# Fitting a nanobody to a charged β-strand surface

How do you grip a protein surface where hydrophobic side chains lie among acids and bases? A binder has to cover the nonpolar patches while finding partners for the charges and backbone groups it shields from water. That is the problem posed by the strands and flanking loops of our target, the C-type lysozyme inhibitor domain-containing protein of Vibrio nereis.

Here is the target: MNSKWLTVGALASFVVGCAQSQHKTEYLTYHCEAEKSFEVAYFPEKESAILRVSGQPYPLIQVPSGSGARYILDDKTTAENAITLYTKGNEARLELEQSVYKNCKTD

And here is the starting nanobody: EVQLVESGGGLVQPGGSLRLSCVGSGRTLRTNPVGWYRQAPGQEPEFLARIYGRRITNYADSVKGRFTISRDLAKSTVYLQMDYLKPEDTAVYYCNAFDEGRFGEAWGQGTQVTVSS

Predicted starting complex, target first:
Amino acid sequence: MNSKWLTVGALASFVVGCAQSQHKTEYLTYHCEAEKSFEVAYFPEKESAILRVSGQPYPLIQVPSGSGARYILDDKTTAENAITLYTKGNEARLELEQSVYKNCKTD
Amino acid sequence: EVQLVESGGGLVQPGGSLRLSCVGSGRTLRTNPVGWYRQAPGQEPEFLARIYGRRITNYADSVKGRFTISRDLAKSTVYLQMDYLKPEDTAVYYCNAFDEGRFGEAWGQGTQVTVSS
């Protein structure tokens, strides 16, 4: 391999570096019954997520589940209301306070 | 598949107390959220209380202070203690949990509570 191709290798490295700009949080939007919606950003390697409902963020942690995935409010937060998020494929169910968001789907 | 069975309903005088039980199959009722609802004839179902994990609870304003939800992790059982019962508490009482395997609601068949002299 001759040294003239080092500049081409730098170009490929910059393409990979541009991909790093995509580490920004990506939210999936779920659309539910009764025109309700919420957004979730998943962090699989951390077994966590951030839920956003009406712009309010809630940190979630993944817990053992028999099927699909189950997330609960991070115990470190002192939120007044309990939260449970269930997901399976593109489907979700959110239990937030006294409310249940049913039959939620994302693209 | 989650199966739920309510029990403990009956006839009670105003001011009395009842404790309802919700027994679940498998381990679903150990830590999964469980809710209690009631429905009187001709009425929409009404949320009463929900328990998350071991001790986090949420109550409807209409029953706060009179009703207490709790669970026994070893028995996979959730309880609704109902104190100071009134005639307007007359209804069929249901427990509810989400069945993660079916990805759908699981309901018991209900237990009748009648508050009358």

Every structure and change in binding I describe is a computational prediction, not an experimental observation. Residues are numbered sequentially along each chain, without an antibody scheme. Each mutant is made from, and compared with, the current lead, initially this nanobody.

## 1. p.Tyr52Phe, p.Glu100Lys and p.Glu105Met

The binder's Tyr52, in CDR2, rests on target Ala82 and hydrogen-bonds to the Glu97 backbone. In CDR3, Glu100 contacts target Ser65 and Tyr86, while Glu105 forms a salt bridge with target Arg93.

This mutant is a far poorer predicted binder, with no reliable placement on the target. Removing a hydroxyl, reversing one charge and erasing another could each contribute.

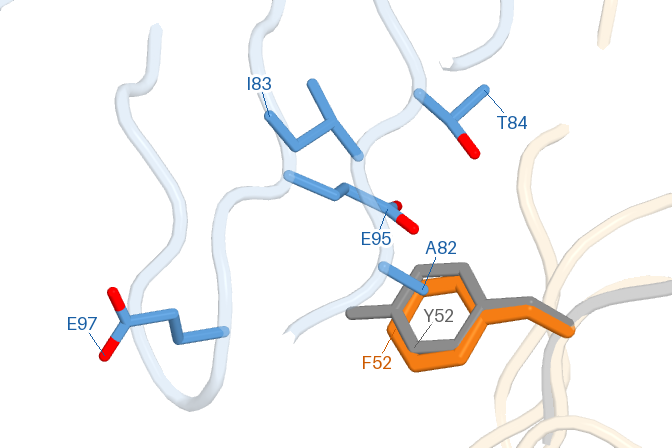
Here p.Tyr52Phe is overlaid on the lead's pose, with the old side chain gray, the new one orange, and target residues, including Ala82 and Glu97, blue. The close-ups each come from a single predicted structure, whose polar contacts are dashed; the text goes by what most predictions agree on, which may be fewer bonds.

## 2. p.Pro33Thr, p.Tyr59Asn and p.Glu105Gly

Pro33 in CDR1 lies against target Thr84 and Glu95, and the backbone of CDR2's Tyr59 bonds to target Gln98. Binder Glu105 again gives up its charge.

The result is a much poorer predicted binder whose position is uncertain. Losing proline and adding glycine may loosen the loops, though we cannot separate the effects.

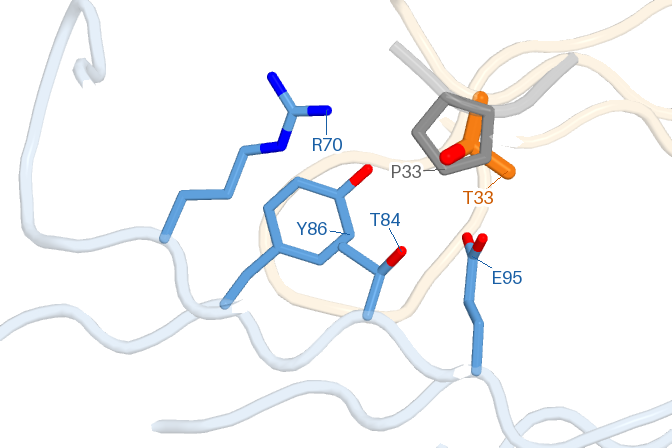
The overlay shows p.Pro33Thr beside target Thr84 and Glu95.

## 3. p.Ile56Phe, p.Phe103Leu and p.Glu105Thr

CDR2's Ile56 touches target Ala82, while CDR3's Phe103 spreads across target Tyr86, Thr87, Lys88, Glu91 and Ala92. Threonine replaces the binder's acid opposite target Arg93.

We get a far poorer predicted binder and no dependable complex. Every mutant so far removes binder Glu105, which casts suspicion on that loss without isolating it.

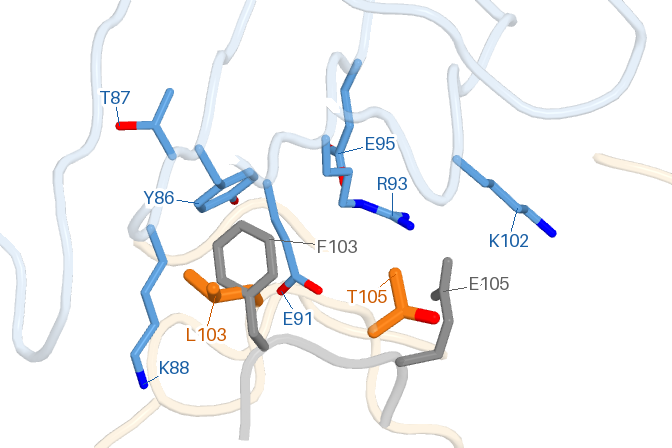
Both p.Phe103Leu and p.Glu105Thr are overlaid near target Tyr86, Lys88 and Arg93.

## 4. p.Glu100Phe

Now binder Glu100 changes alone. It hydrogen-bonds to target Ser65 and leans on Tyr86.

Phenylalanine makes a much poorer predicted binder, which the model cannot place with confidence. This polar corner, near target Arg70, probably suits a flexible acid better than a bulky ring.

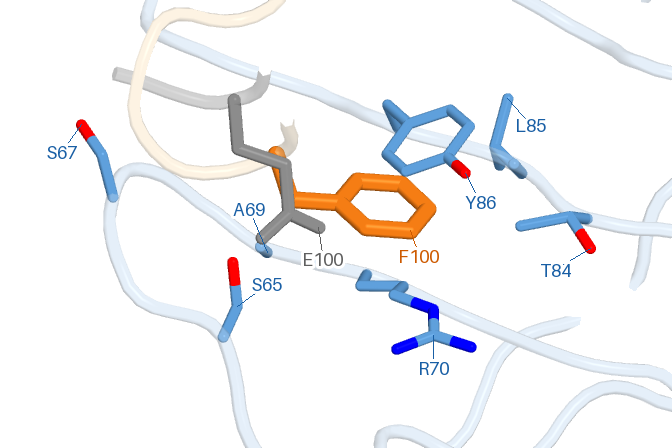
Target Ser65, Arg70 and Tyr86 surround the overlaid p.Glu100Phe.

## 5. p.Phe103Leu

Binder Phe103 covers the target strands around Tyr86 and Ala92. Leucine keeps the position hydrophobic but removes the ring.

This alone yields a far poorer predicted binder, without a settled pose. I infer that the patch needs a broad, flat face, which branched leucine cannot supply.

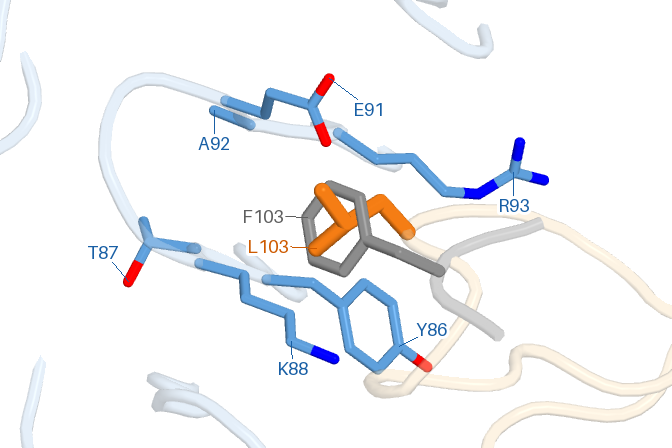
Here p.Phe103Leu is superimposed beside target Tyr86, Lys88 and Ala92.

## 6. p.Asn96Tyr

Asn96, at the base of CDR3, only grazes target Arg93. Tyrosine has a longer reach.

The mutant is a poorer predicted binder. The new tyrosine hydrogen-bonds to target Arg93 and Glu95, but binder Tyr52 loses its bond to the target's Glu97 backbone. Accommodating the ring may disturb the fit elsewhere.

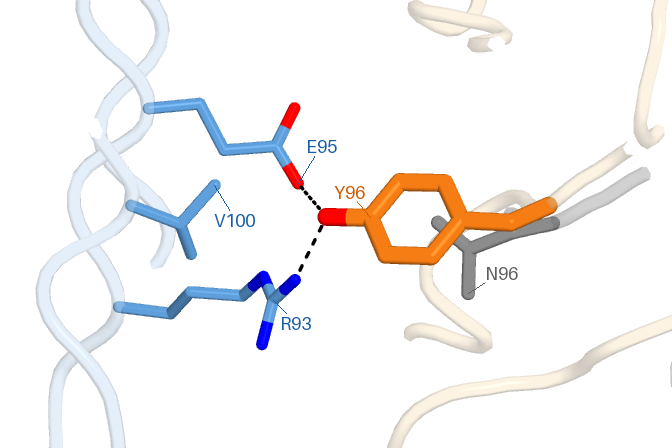
We see p.Asn96Tyr with target Arg93, Glu95 and Val100.

## 7. p.Pro33Glu, p.Tyr52Leu and p.Phe103Gly

Each binding loop changes: Pro33 over target Thr84 and Glu95, Tyr52 by target Ala82 and Glu97, and Phe103 on the target's Tyr86 patch.

Together they give a far poorer predicted binder with no trustworthy pose. Losing the Phe103 ring could suffice, judging from mutant 5, and an acid beside target Glu95 may add repulsion.

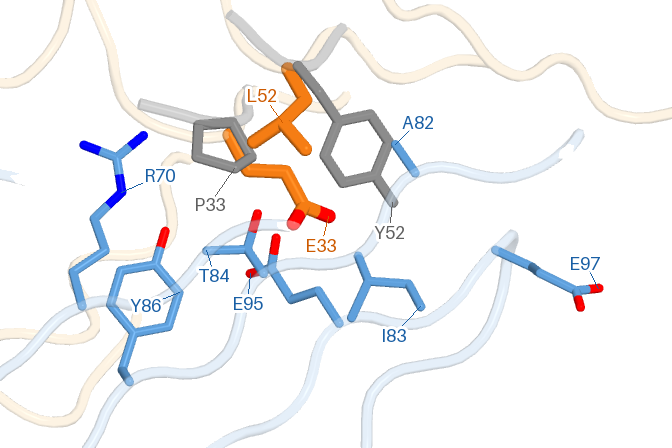
The overlay places p.Tyr52Leu and p.Pro33Glu near target Ala82, Thr84, Glu95 and Glu97.

## 8. p.Arg50His

CDR2's Arg50 makes only glancing contact with target Glu95, Glu97, Gln98 and Val100.

With histidine, the nanobody is a much poorer predicted binder, and its placement is unresolved. Such light contacts hardly explain that, but a long, positive side chain may complement these acids as short, mostly neutral histidine cannot.

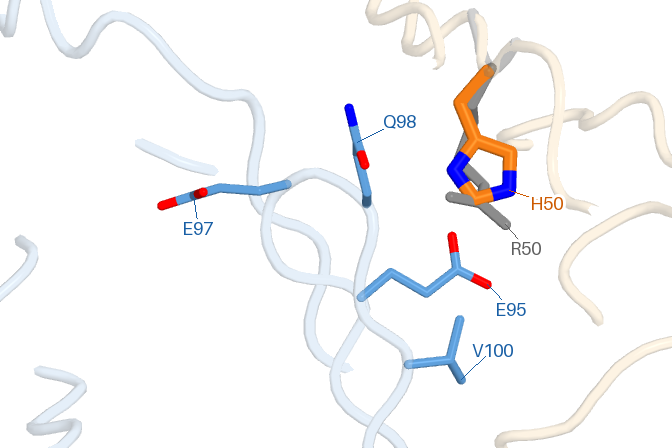
Target Glu95, Glu97, Gln98 and Val100 frame the superimposed p.Arg50His.

## 9. p.Tyr52Leu

Binder Tyr52 sits on target Ala82 and bonds to the Glu97 backbone. Leucine's side chain cannot hydrogen-bond.

This is a better predicted binder, and it becomes the current lead. Leu52 nestles against target Leu96 and Glu97. Meanwhile binder Arg50 gains a salt bridge to target Glu95, a bond to the Leu96 backbone and contact with Val100. That engagement plausibly outweighs the losses, which include binder Tyr59's bond to target Gln98.

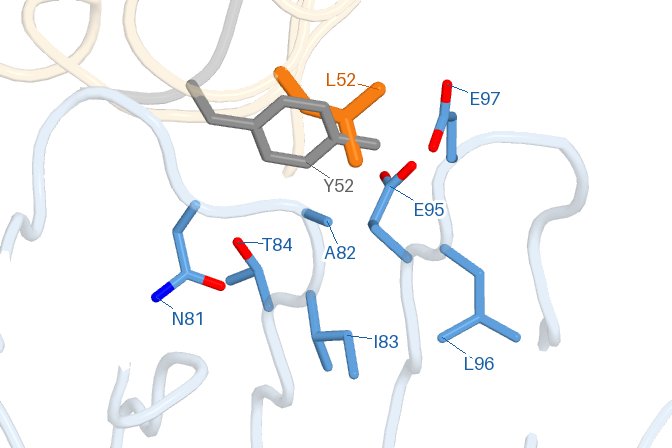
This view shows p.Tyr52Leu with target Ala82, Leu96 and Glu97.

## 10. p.Leu52Ile

The binder's new Leu52, against target Leu96 and Glu97, is exchanged for its isomer.

Out comes a far poorer predicted binder. Ile52 retains contact with target Glu97, but binder Arg50 loses its salt bridge and backbone bonds. New hydrogen bonds from binder Arg55 and Asn58 do not compensate. Branching nearer the backbone may upset the arrangement that lets Arg50 engage.

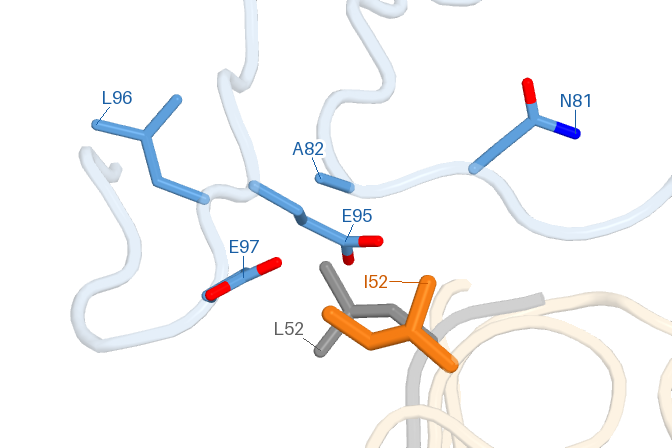
Here is p.Leu52Ile beside target Glu95, Leu96 and Glu97.

## 11. p.Phe103Asp

Binder Phe103, whose target neighbours include Tyr86, Lys88 and Glu91, becomes a small acid.

A much poorer predicted binder results, lacking a credible pose. As with leucine, the missing aromatic surface is the likely cause, and the nearby target lysine offers no apparent rescue.

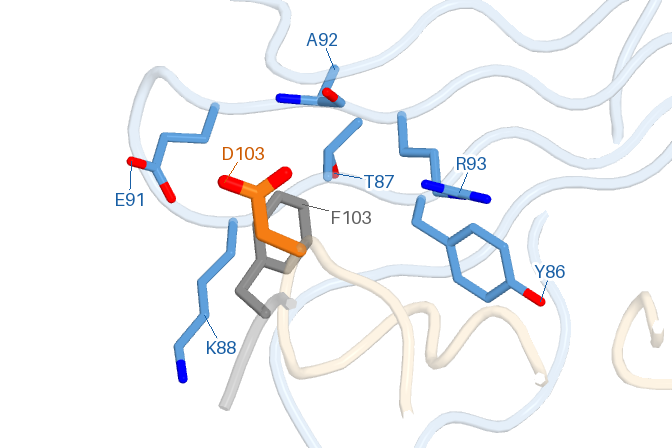
The overlay sets p.Phe103Asp against target Tyr86, Lys88 and Glu91.

## 12. p.Arg54Asp

Arg54 in CDR2 brushes target Ala79 and Glu80, and this mutation reverses its charge.

Predicted binding is essentially unchanged, so the current lead stays. Asp54 touches target Ala79 and bonds to it backbone to backbone, while binder Leu52 picks up target Ala82. These seemingly peripheral contacts may be worth little.

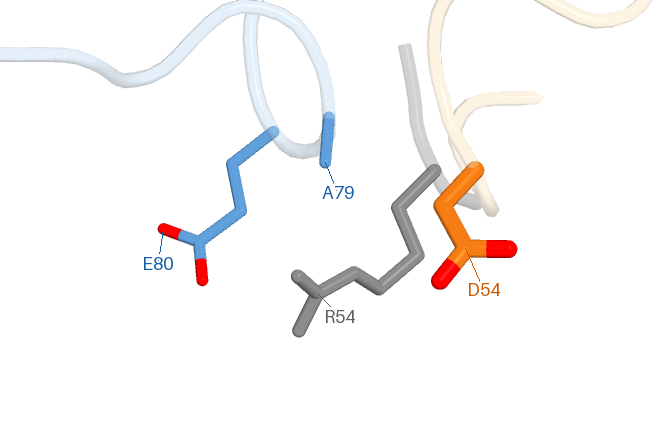
Target Ala79 and Glu80 appear with p.Arg54Asp.

## 13. p.Arg54Asp, p.Arg55Asp and p.Phe98Ile

The same reversal now accompanies changes to binder Arg55, which forms a salt bridge with target Glu80, and CDR3's Phe98, which lies on target Tyr86 and Arg93.

The combination is a far poorer predicted binder and cannot be placed reliably. Since p.Arg54Asp alone is neutral, I suspect lost aromatic packing, or the adjacent aspartates repelling target Glu80.

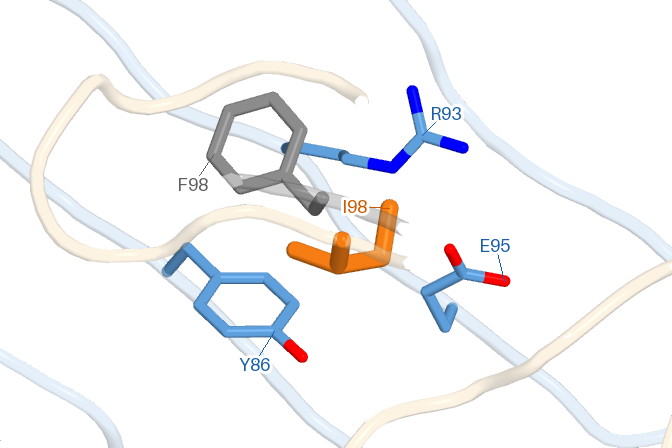
We see p.Phe98Ile overlaid near target Tyr86 and Arg93.

## 14. p.Arg50Val

In the current lead, Arg50 pairs with target Glu95, bonds to the Leu96 and Glu97 backbones, and touches Val100.

Valine leaves us with a much poorer predicted binder and no convincing complex. Like histidine, it lacks arginine's reach and steady charge, which probably matter here.

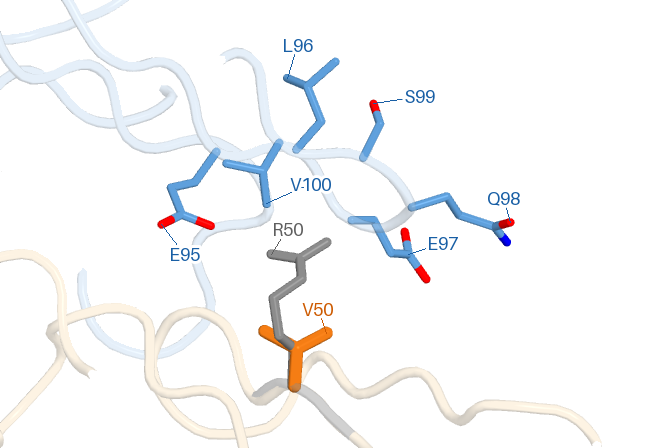
Superimposed p.Arg50Val faces target Glu95, Leu96, Glu97 and Val100.

## 15. p.Pro33Lys

Binder Pro33 rests on target Thr84 and Glu95, so lysine brings a positive charge near an acid.

It proves a far poorer predicted binder. Lys33 reaches the target's Leu96 backbone and Val100, but binder Arg50 loses its bonds to target Glu95 and Leu96, and binder Asn32 loses its bond to target Arg70. Lysine seems to compete for a site Arg50 already serves.

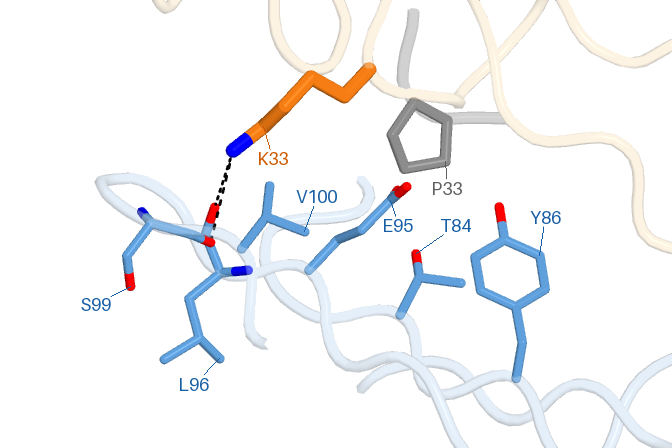
This close-up shows p.Pro33Lys with target Thr84, Glu95, Leu96 and Val100.

## 16. p.Gly101Asp

CDR3's Gly101 hydrogen-bonds through its backbone to target Lys88. Aspartate adds a charge and restricts flexibility.

We obtain a better predicted binder, which takes over as the current lead. Asp101 keeps that bond and adds one to the target's Ser67 backbone, although binder Glu100 loses its bond to target Ser65. The new link, and perhaps negative charge near Lys88, may explain the gain.

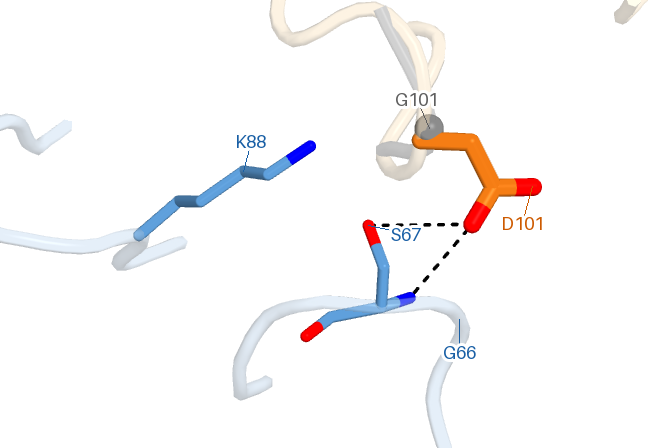
Target Gly66, Ser67 and Lys88 flank p.Gly101Asp.

## 17. p.Leu52Tyr, p.Arg55Ser and p.Asn58Arg

In CDR2, Leu52 now contacts target Ala82 and Glu95 through Glu97. Binder Arg55 only skims target Glu80, as binder Asn58 does target Glu97 and Gln98.

This mutant is a better predicted binder, and all three mutations carry forward. Binder Arg58 forms a salt bridge with target Glu97, bonds to the Glu80 backbone and touches Ala82 and Gln98. The restored Tyr52 bonds to the target's Leu96 and Glu97 backbones, Ser55 makes no lasting contact, and binder Arg50 releases target Leu96 and Val100. The new charge pair is an attractive explanation and may change which residue suits position 52, but no mutant isolates it.

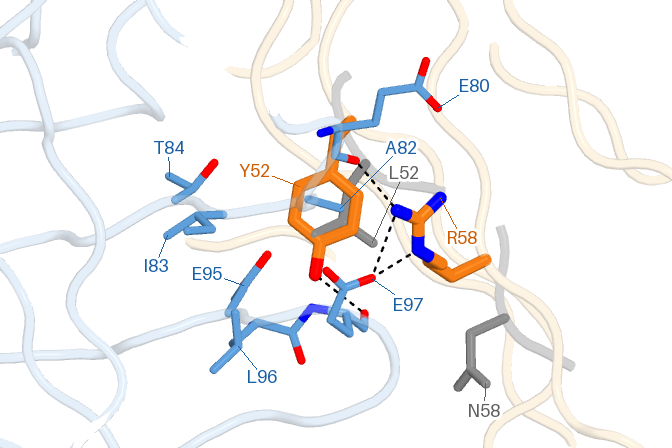
Here p.Leu52Tyr and p.Asn58Arg appear with target Glu80, Ala82, Leu96 and Glu97.

## 18. p.Tyr52Ser, p.Tyr59Phe and p.Phe98Trp

Besides its hydrogen bonds, binder Tyr52 presses on target Ala82, Ile83, Glu95 and Glu97. Binder Tyr59 scarcely meets target Gln98, and binder Phe98 covers target Tyr86 and Arg93.

These changes produce a far poorer predicted binder, and the pose shifts. Ser52 bonds to target Glu97, Trp98 keeps the old ring's partners, and Phe59 has no stable contact. CDR1's Asn32 loses target Arg70, which now lies near the like charge of binder Arg27. Lost bulk at position 52 or added bulk at 98 might drive the movement.

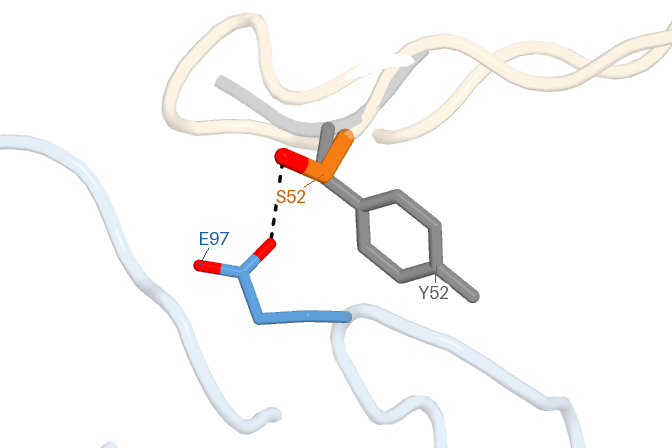
With the old binder overlaid on the new pose, p.Tyr52Ser appears beside target Glu97.

## What this target asks of a binder

The best design is mutant 17, a far better predicted binder than the start, with a confidently modelled interface. Position 52 has returned to tyrosine, leaving p.Arg55Ser, p.Asn58Arg and p.Gly101Asp as the net changes.

Its sequence is: EVQLVESGGGLVQPGGSLRLSCVGSGRTLRTNPVGWYRQAPGQEPEFLARIYGRSITRYADSVKGRFTISRDLAKSTVYLQMDYLKPEDTAVYYCNAFDEDRFGEAWGQGTQVTVSS

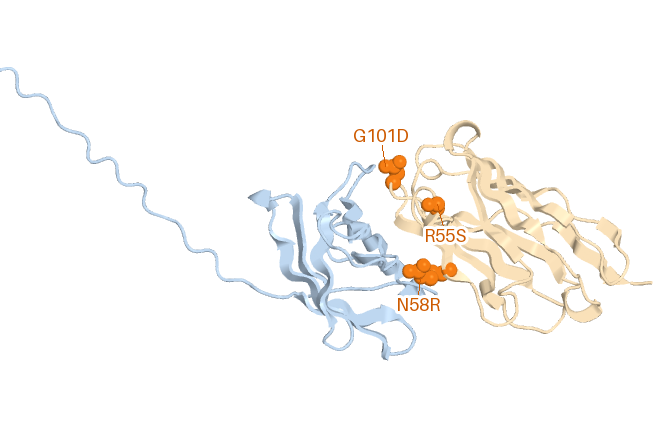
The whole complex shows the target in pale blue and the binder in pale orange, with side chains that differ from the start as orange spheres.

The predictions favor aromatic packing with matched charges on either side. In CDR3, that means Phe103, and probably Phe98, around target Tyr86. It also means acids: binder Glu100 facing target Arg70, binder Asp101 by the target's Ser67 loop and, less certainly, binder Glu105 facing target Arg93 and Lys102.

Opposite target Glu95 and Glu97, they favor arginine at binder position 50, and probably at 58. Binder position 52 takes leucine or tyrosine, depending on its neighbours, and position 33 does best as compact proline.

They argue against removing the binder's ring at 103, shortening Arg50, or placing isoleucine at 52, phenylalanine at 100 or tyrosine at 96. Above all, look at what a new contact displaces, because in these models an added hydrogen bond can cost more than it brings.